# Mutational analysis of a minibinder against a Cellulomonas DUF306 protein

The target is a DUF306 domain-containing protein from Cellulomonas.

Target sequence: MVDLGGTWRFETLGGADLPPQVRQAPWLTFDGDGQVYGLAGVNRVRGTWQLAGEDLTFGPVVSTLMAGPDEAMACERQVLDLLSQPLRARSDGERLDLAGGGEARATLVRDDRAADEPT

Starting binder sequence: SSEAEIYSLELRKDGKVYYFMIIIKEGVAPILPAMLEYALEGLRNLMEHGFSEEDLRRFIRVYERMAEKNPAVREIYEELKREFEEYVRSQ

A model of the two together, with the target as the first chain:
Amino acid sequence: MVDLGGTWRFETLGGADLPPQVRQAPWLTFDGDGQVYGLAGVNRVRGTWQLAGEDLTFGPVVSTLMAGPDEAMACERQVLDLLSQPLRARSDGERLDLAGGGEARATLVRDDRAADEPT
Amino acid sequence: SSEAEIYSLELRKDGKVYYFMIIIKEGVAPILPAMLEYALEGLRNLMEHGFSEEDLRRFIRVYERMAEKNPAVREIYEELKREFEEYVRSQ
């Protein structure tokens, strides 16, 4: 069983690096109470998660309604699209690969400081 | 493998994109408090940035449609309606 607990920072979405216009990388924290929360791009998100082996699924998810530039919002839509579907999660403890249907995929790294705003 | 209900809205103003999404799978109960908080915050944010009455109604209508399939959301929709009607009266 993959250990998802903790905070993960996105490195790639859809096989591509994050746009340079994204000032703070998206991130997710998976907690022990089955809650997931973080930053999808511009907006904060909160939802539930379940893991069975490598099969990661999300229950309900809600986001805030904040504005951002087109590139950051496009990045955010990819993150939300990942949360909208079942994913295969694979991890070596430091990196996390998420794969969904079609071209939906991401790579993330453990980063306890991801929630901190860049100075 | 249940299917997700997806509710979203995109609004544009002053060269900026405002977007939100709510995904419902296997009920809403675990996120109802966050959903209410984010809904009120979102409506107030649109008001603060001068969105039209039509756009505010488009935002609220997302919750109306959600409440048709998810009765627990109805109270959130009614709270949004009350705040919207008060805002309109104050303009």

Nothing here rests on measurement; all structures and outcomes are computed predictions.

## 1. Tyr19→His

Predicted affinity following Tyr19→His, in the binder's second strand, turns out higher. Tyrosine lies against target Met73, Arg77 and Leu80, whereas histidine retains only Met73 and the backbone hydrogen bond to target Asn43. Elsewhere, binder Pro30 gains target Pro60 and binder Ile31 loses target Val61. A smaller polar ring may suit this site, although the contacts do not explain the gain. This design becomes the current lead.

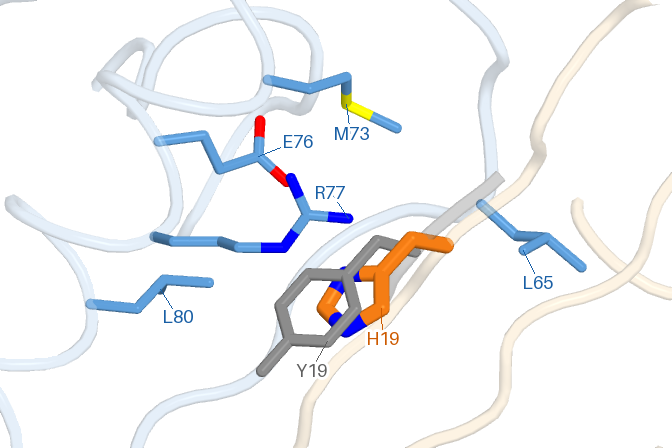
Tyr19→His with target Leu65, Met73, Glu76, Arg77 and Leu80; the old side chain is gray, the new one orange and the target's residues blue. The close-ups each come from a single predicted structure, whose polar contacts are dashed; the text goes by what most predictions agree on, which may be fewer bonds.

## 2. His19→Tyr and Phe20→Met

The modelled grip of the His19→Tyr, Phe20→Met variant neither tightens nor loosens. Tyrosine recovers target Arg77 and Leu80, and methionine, next along the strand, takes over the phenyl ring's contact with target Leu65. Since Tyr19 alone is less favorable than histidine, Met20 may be offsetting its return. The current lead keeps His19 and Phe20.

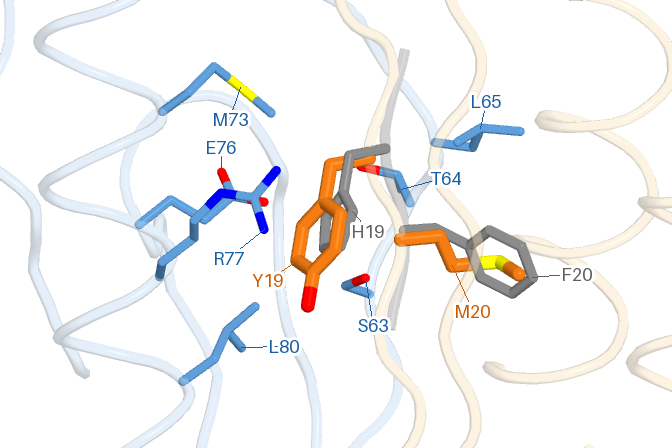
His19→Tyr and Phe20→Met with target residues including Leu65, Met73, Arg77 and Leu80.

## 3. Tyr38→Phe

With Tyr38→Phe, in the binder's first helix, predicted affinity is maintained. The ring still covers target Val62, Ser63 and Thr64, and now also meets target Arg44 and Arg46. The hydroxyl appears dispensable, but the added contacts bring no clear benefit and the mutation is not retained.

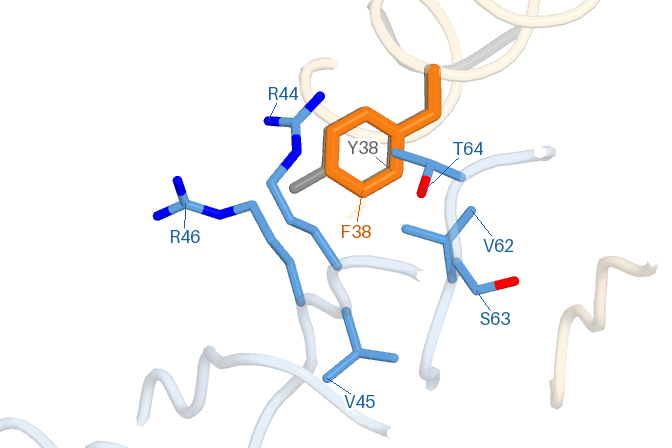
Tyr38→Phe with target Arg44 to Arg46 and Val62 to Thr64.

## 4. Gly27→Leu

Computed affinity following Gly27→Leu turns out lower. Both residues only graze target Pro60 from the loop before the binder's first helix. Nearby, binder Pro30 exchanges its contact with that proline for a backbone hydrogen bond to target Gln35. Glycine may allow a loop conformation that leucine adopts less easily, and it stays in the current lead.

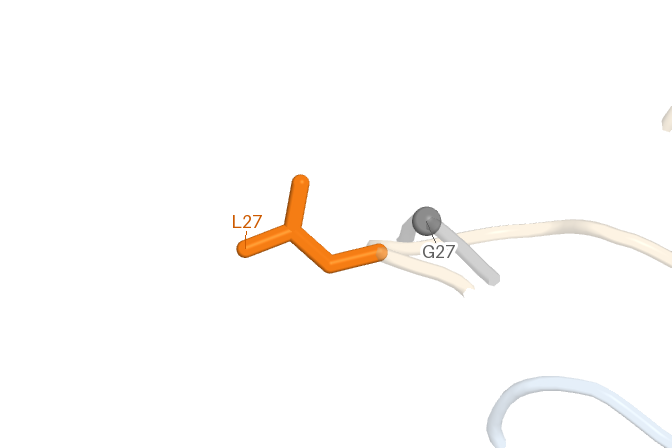
Gly27→Leu, with no target residue near enough to be drawn.

## 5. Lys16→Ile

The predicted grip of the Lys16→Ile variant loosens sharply. In the binder's second strand, lysine rests against target Ala67, which isoleucine scarcely reaches. The shorter, branched side chain may fit poorly, or the lost charge may matter; so small a contact change does not account for the size of the effect. Lys16 is kept.

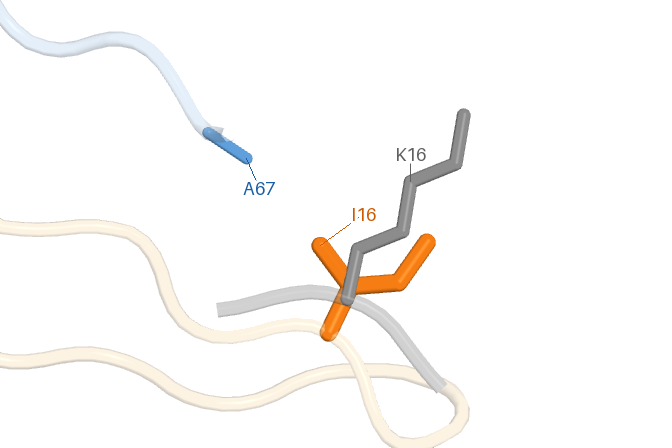
Lys16→Ile with target Ala67.

## 6. Ile23→Phe and Leu46→Met

With Ile23→Phe and Leu46→Met together, expected affinity is maintained. Binder Phe23 preserves the backbone pairing with target Val61 and the contacts with Val61 and Ser84, and extends to target Phe58 and Gly59. In the binder's first helix, Met46 still meets target Leu65, while Asn45 loses its hydrogen bond to that residue. The mutations may each be neutral or may cancel, and neither is adopted.

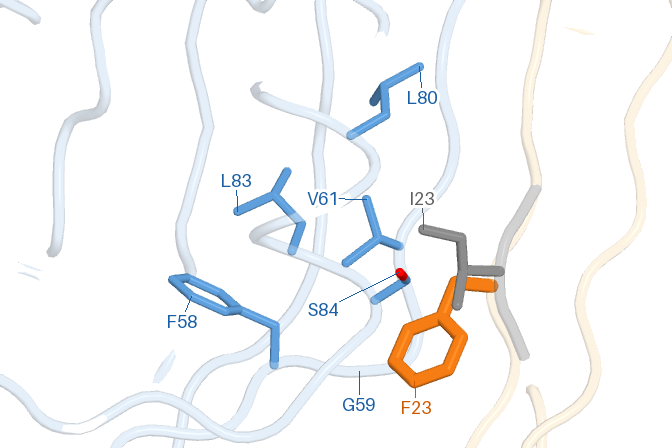
Ile23→Phe with target Phe58, Gly59, Val61, Leu80, Leu83 and Ser84.

## 7. Leu46→Phe

Predicted affinity following Leu46→Phe turns out far lower. Phenylalanine still contacts target Leu65, but hydrogen bonds disappear between binder His19 and target Asn43, between the backbones of binder Met21 and target Ser63, and between binder Asn45 and target Leu65. The rigid ring plausibly crowds this region and disturbs the strand pairing, which survives with flexible methionine. Leu46 is kept.

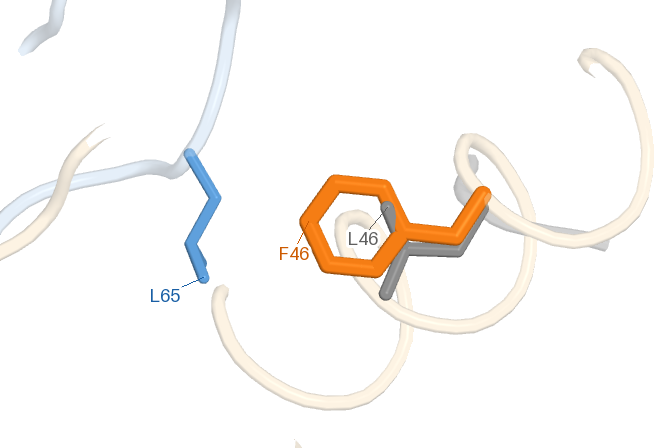
Leu46→Phe with target Leu65.

## 8. Lys25→Ile and Pro30→Asn

The modelled grip of the Lys25→Ile, Pro30→Asn variant loosens greatly. In the binder's loop, isoleucine settles against target Phe58, which lysine only brushes. Early in the first helix, asparagine gives up proline's close contacts with target Thr48 and Pro60 and merely skims target Gln35 and Thr48. Losing proline's rigidity or lysine's charge could be responsible, but the effects cannot be separated. Both mutations are dropped.

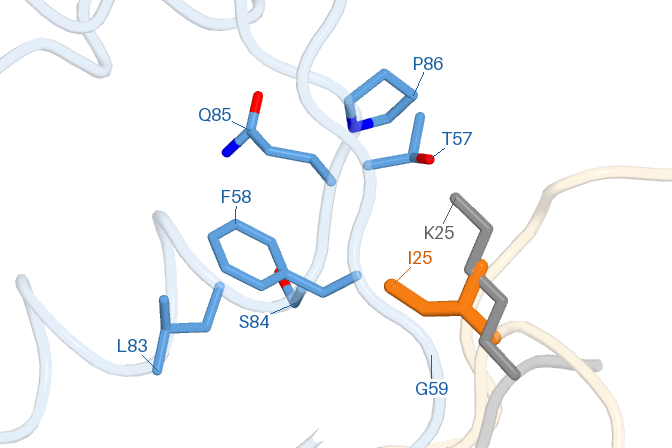
Lys25→Ile with target Thr57 to Gly59 and Leu83 to Pro86.

## 9. Val28→Ile

Val28→Ile leaves computed affinity about where it was. The longer loop residue reaches target Pro60, whereas valine has no persistent partner, and binder Lys25 gains a hydrogen bond to the backbone of target Phe58. Binder Pro30, however, loses target Thr48 and Pro60. Contact seems to be redistributed without net benefit, and the current lead stands.

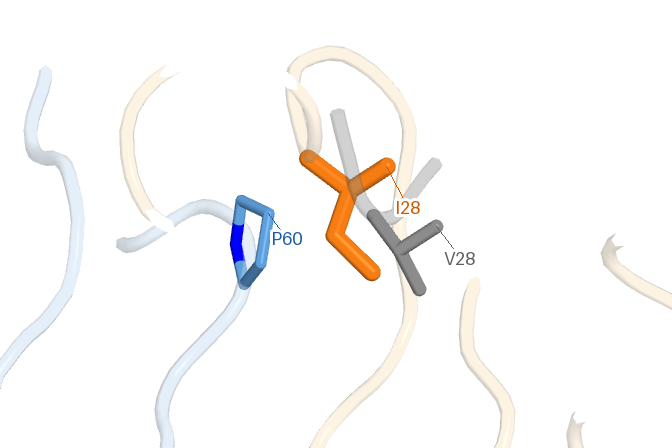
Val28→Ile with target Pro60.

## 10. Tyr18→Phe

Predicted affinity following Tyr18→Phe turns out essentially unchanged. Either ring, projecting from the binder's second strand, lies against Met66 and Ala67 in a target loop. This suggests that the ring supplies the interaction and the hydroxyl adds little. The current lead retains Tyr18.

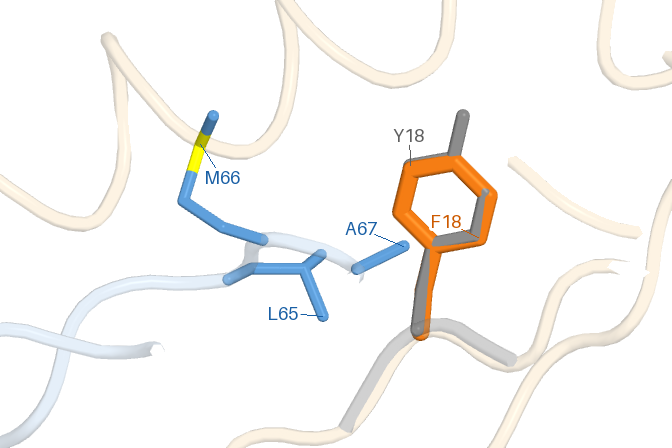
Tyr18→Phe with target Leu65, Met66 and Ala67.

## 11. Ala34→Gln

The expected grip of the Ala34→Gln variant neither tightens nor loosens. Both residues contact target Arg46 from the binder's first helix, and the new amide makes no hydrogen bond to it. The site apparently has room for a longer polar side chain without rewarding it, and Ala34 stays.

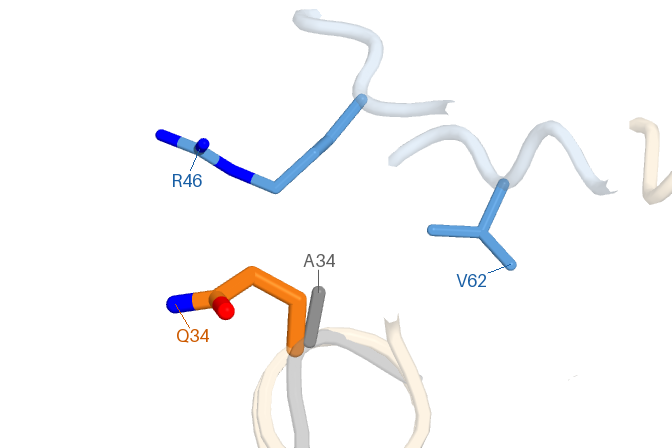
Ala34→Gln with target Arg46 and Val62.

## 12. Gly42→Met and Leu46→Phe

With Gly42→Met and Leu46→Phe, predicted affinity worsens severely. In the current lead these residues sit a helical turn apart, with glycine just brushing target Leu65 and leucine resting against it. The variant cannot be placed reliably on the target, so its contacts are unknown. Crowding is plausible, but Phe46 is already very damaging alone, which leaves the effect of Met42 unresolved. Neither is kept.

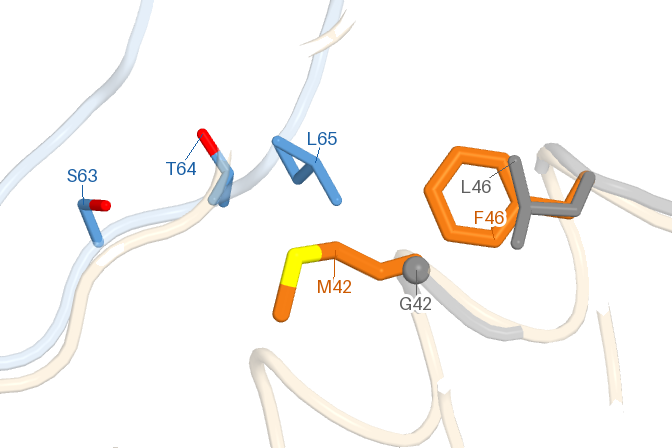
Gly42→Met and Leu46→Phe with target Ser63, Thr64 and Leu65.

## 13. Val17→Leu

Modelled affinity following Val17→Leu turns out much the same. From the binder's second strand, both residues make only glancing contact with target Met66, Ala67, Gly68 and Met73. The position seems too peripheral for a modest increase in size to matter, and the current lead is unchanged.

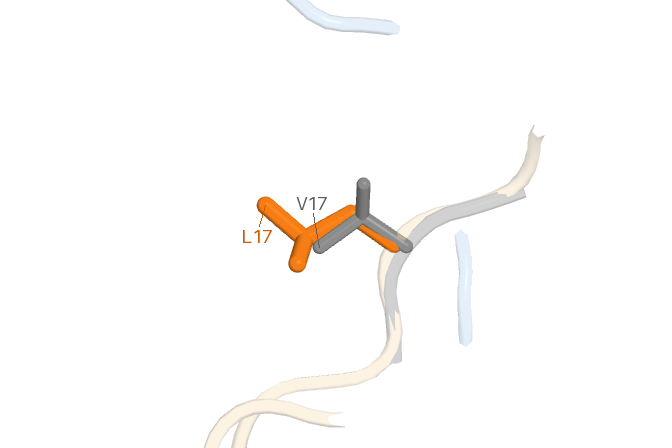
Val17→Leu, with no target residue within drawing range.

## 14. Met35→Ile and Glu41→Tyr

The predicted grip of the Met35→Ile, Glu41→Tyr variant loosens. Both mutations lie in the binder's first helix. Isoleucine sits more closely against target Val62 than methionine does, but tyrosine forfeits the salt bridge to target Arg44 and finds no lasting substitute. The missing charge pair is the likelier cause, though this design does not isolate it. Both mutations are discarded.

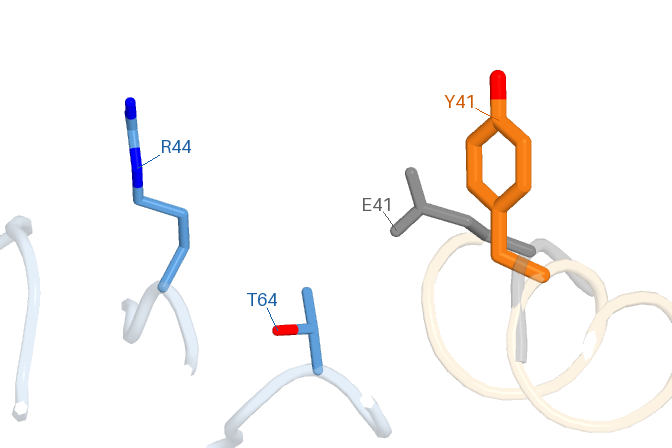
Glu41→Tyr with target Arg44 and Thr64.

## 15. Glu41→Ile

With Glu41→Ile, computed affinity worsens greatly. The salt bridge to target Arg44 again disappears, and isoleucine makes no stable contact in its place. Together with the preceding design, this single mutation suggests that a negative charge opposite the arginine matters. Isoleucine's branching may also suit the helix less well. Glu41 is kept.

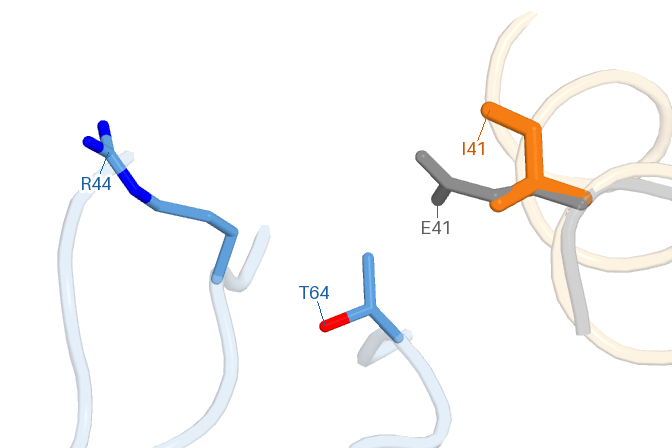
Glu41→Ile with target Arg44 and Thr64.

## 16. Ile23→Met and Ile31→His

Predicted affinity following Ile23→Met and Ile31→His turns out lower. Methionine preserves the strand's interactions with target Val61 and Ser84. Histidine, in the binder's first helix, loses target Pro60 and Val62 and only skims target Arg46, which also loses contact with binder Ala34. A polar ring probably suits this nonpolar patch poorly, although a cost from Met23 cannot be excluded. Neither is adopted.

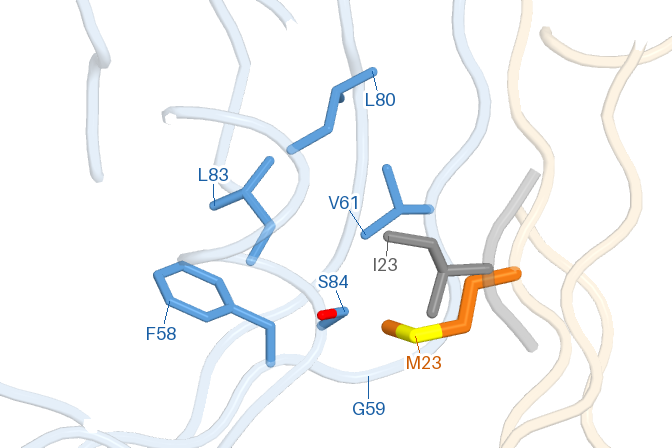
Ile23→Met with target Phe58, Gly59, Val61, Leu80, Leu83 and Ser84.

## 17. Asn45→Val

The modelled grip of the Asn45→Val variant holds steady. Asparagine, in the binder's first helix, hydrogen-bonds to the backbone of target Leu65, whereas valine's side chain cannot and makes only slight contact. The bond may contribute little because it competes with hydrogen bonding to water. Asn45 remains in the current lead.

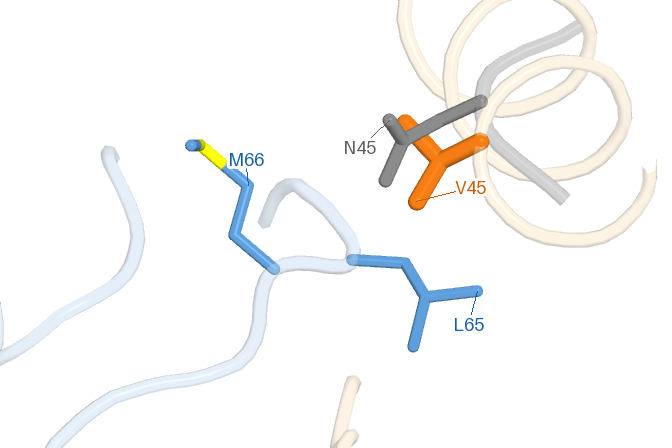
Asn45→Val with target Leu65 and Met66.

## 18. Phe20→Met and Phe59→Leu

With Phe20→Met and Phe59→Leu, predicted affinity improves. These positions, in the binder's second strand and second helix, contact target Leu65 both before and after. Binder Lys25 gains a hydrogen bond to the backbone of target Phe58, and binder Lys25 and Val28 replace Pro30 against target Pro60.

Smaller, more adaptable side chains may accommodate the target's leucine better than aromatic rings do. Design 2 hints that Met20 helps, but Leu59 is not tested alone, so their shares here are uncertain. This design becomes the current lead.

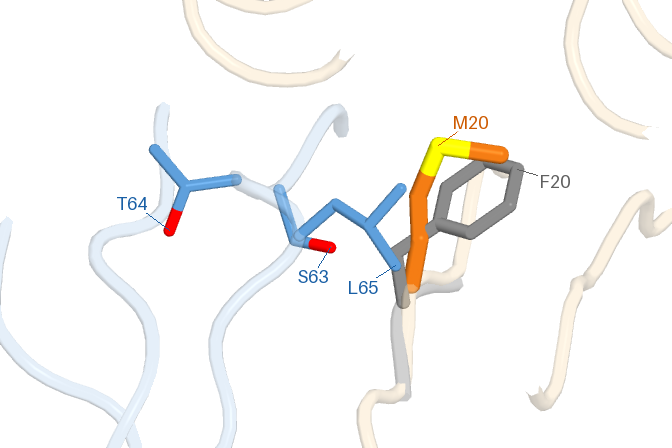
Phe20→Met with target Ser63, Thr64 and Leu65.

## 19. Val28→Ile

Expected affinity following Val28→Ile, now alongside Met20 and Leu59, turns out unchanged. Valine already reaches target Pro60 in the current lead, and isoleucine simply preserves that contact. As in design 9, the extra carbon appears to offer no advantage, and Val28 stays.

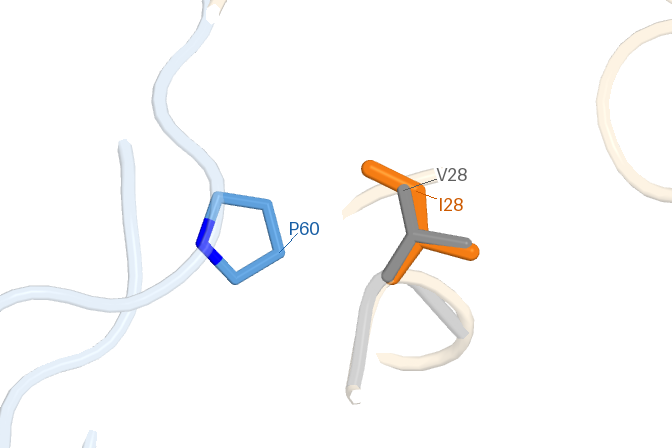
Val28→Ile with target Pro60.

## Final design

Design 18 is the best overall. It carries Tyr19→His, Phe20→Met and Phe59→Leu, is predicted to bind far better than the starting binder, and has a confidently modelled interface.

Final sequence: SSEAEIYSLELRKDGKVYHMMIIIKEGVAPILPAMLEYALEGLRNLMEHGFSEEDLRRLIRVYERMAEKNPAVREIYEELKREFEEYVRSQ

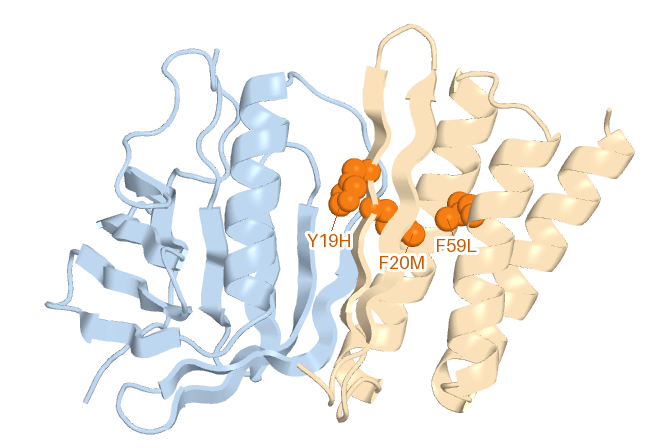
The final complex, with the target pale blue, the binder pale orange and side chains that differ from the start as orange spheres.

## What the predictions favor for this target

The predictions favor a binder strand that pairs with the target's backbone, joining binder Ile23, Met21 and His19 to target Val61, Ser63 and Met66, respectively. On that strand, histidine is preferred to tyrosine at position 19, beside target Met73, and lysine is strongly preferred to isoleucine at position 16, beside target Ala67.

Target Leu65 appears best served by medium-sized hydrophobic side chains, here binder Met20, Leu46 and Leu59. Along the binder's first helix, the favored arrangement places nonpolar Ile31 over target Pro60 and Val62, an aromatic ring at position 38 over target Val62 to Thr64, and acidic Glu41 opposite target Arg44. The hydroxyls of binder Tyr18 and Tyr38 and the amide of binder Asn45 each seem dispensable.

The binder changes to avoid are phenylalanine at position 46, loss of the charge at 41, isoleucine at 16 and leucine in place of loop Gly27. The pairings of Lys25→Ile with Pro30→Asn and of Ile23→Met with Ile31→His are also disfavored. Added contact alone does not reliably raise predicted affinity, which seems to depend more on intact strand pairing, the salt bridge and an uncrowded fit around target Leu65.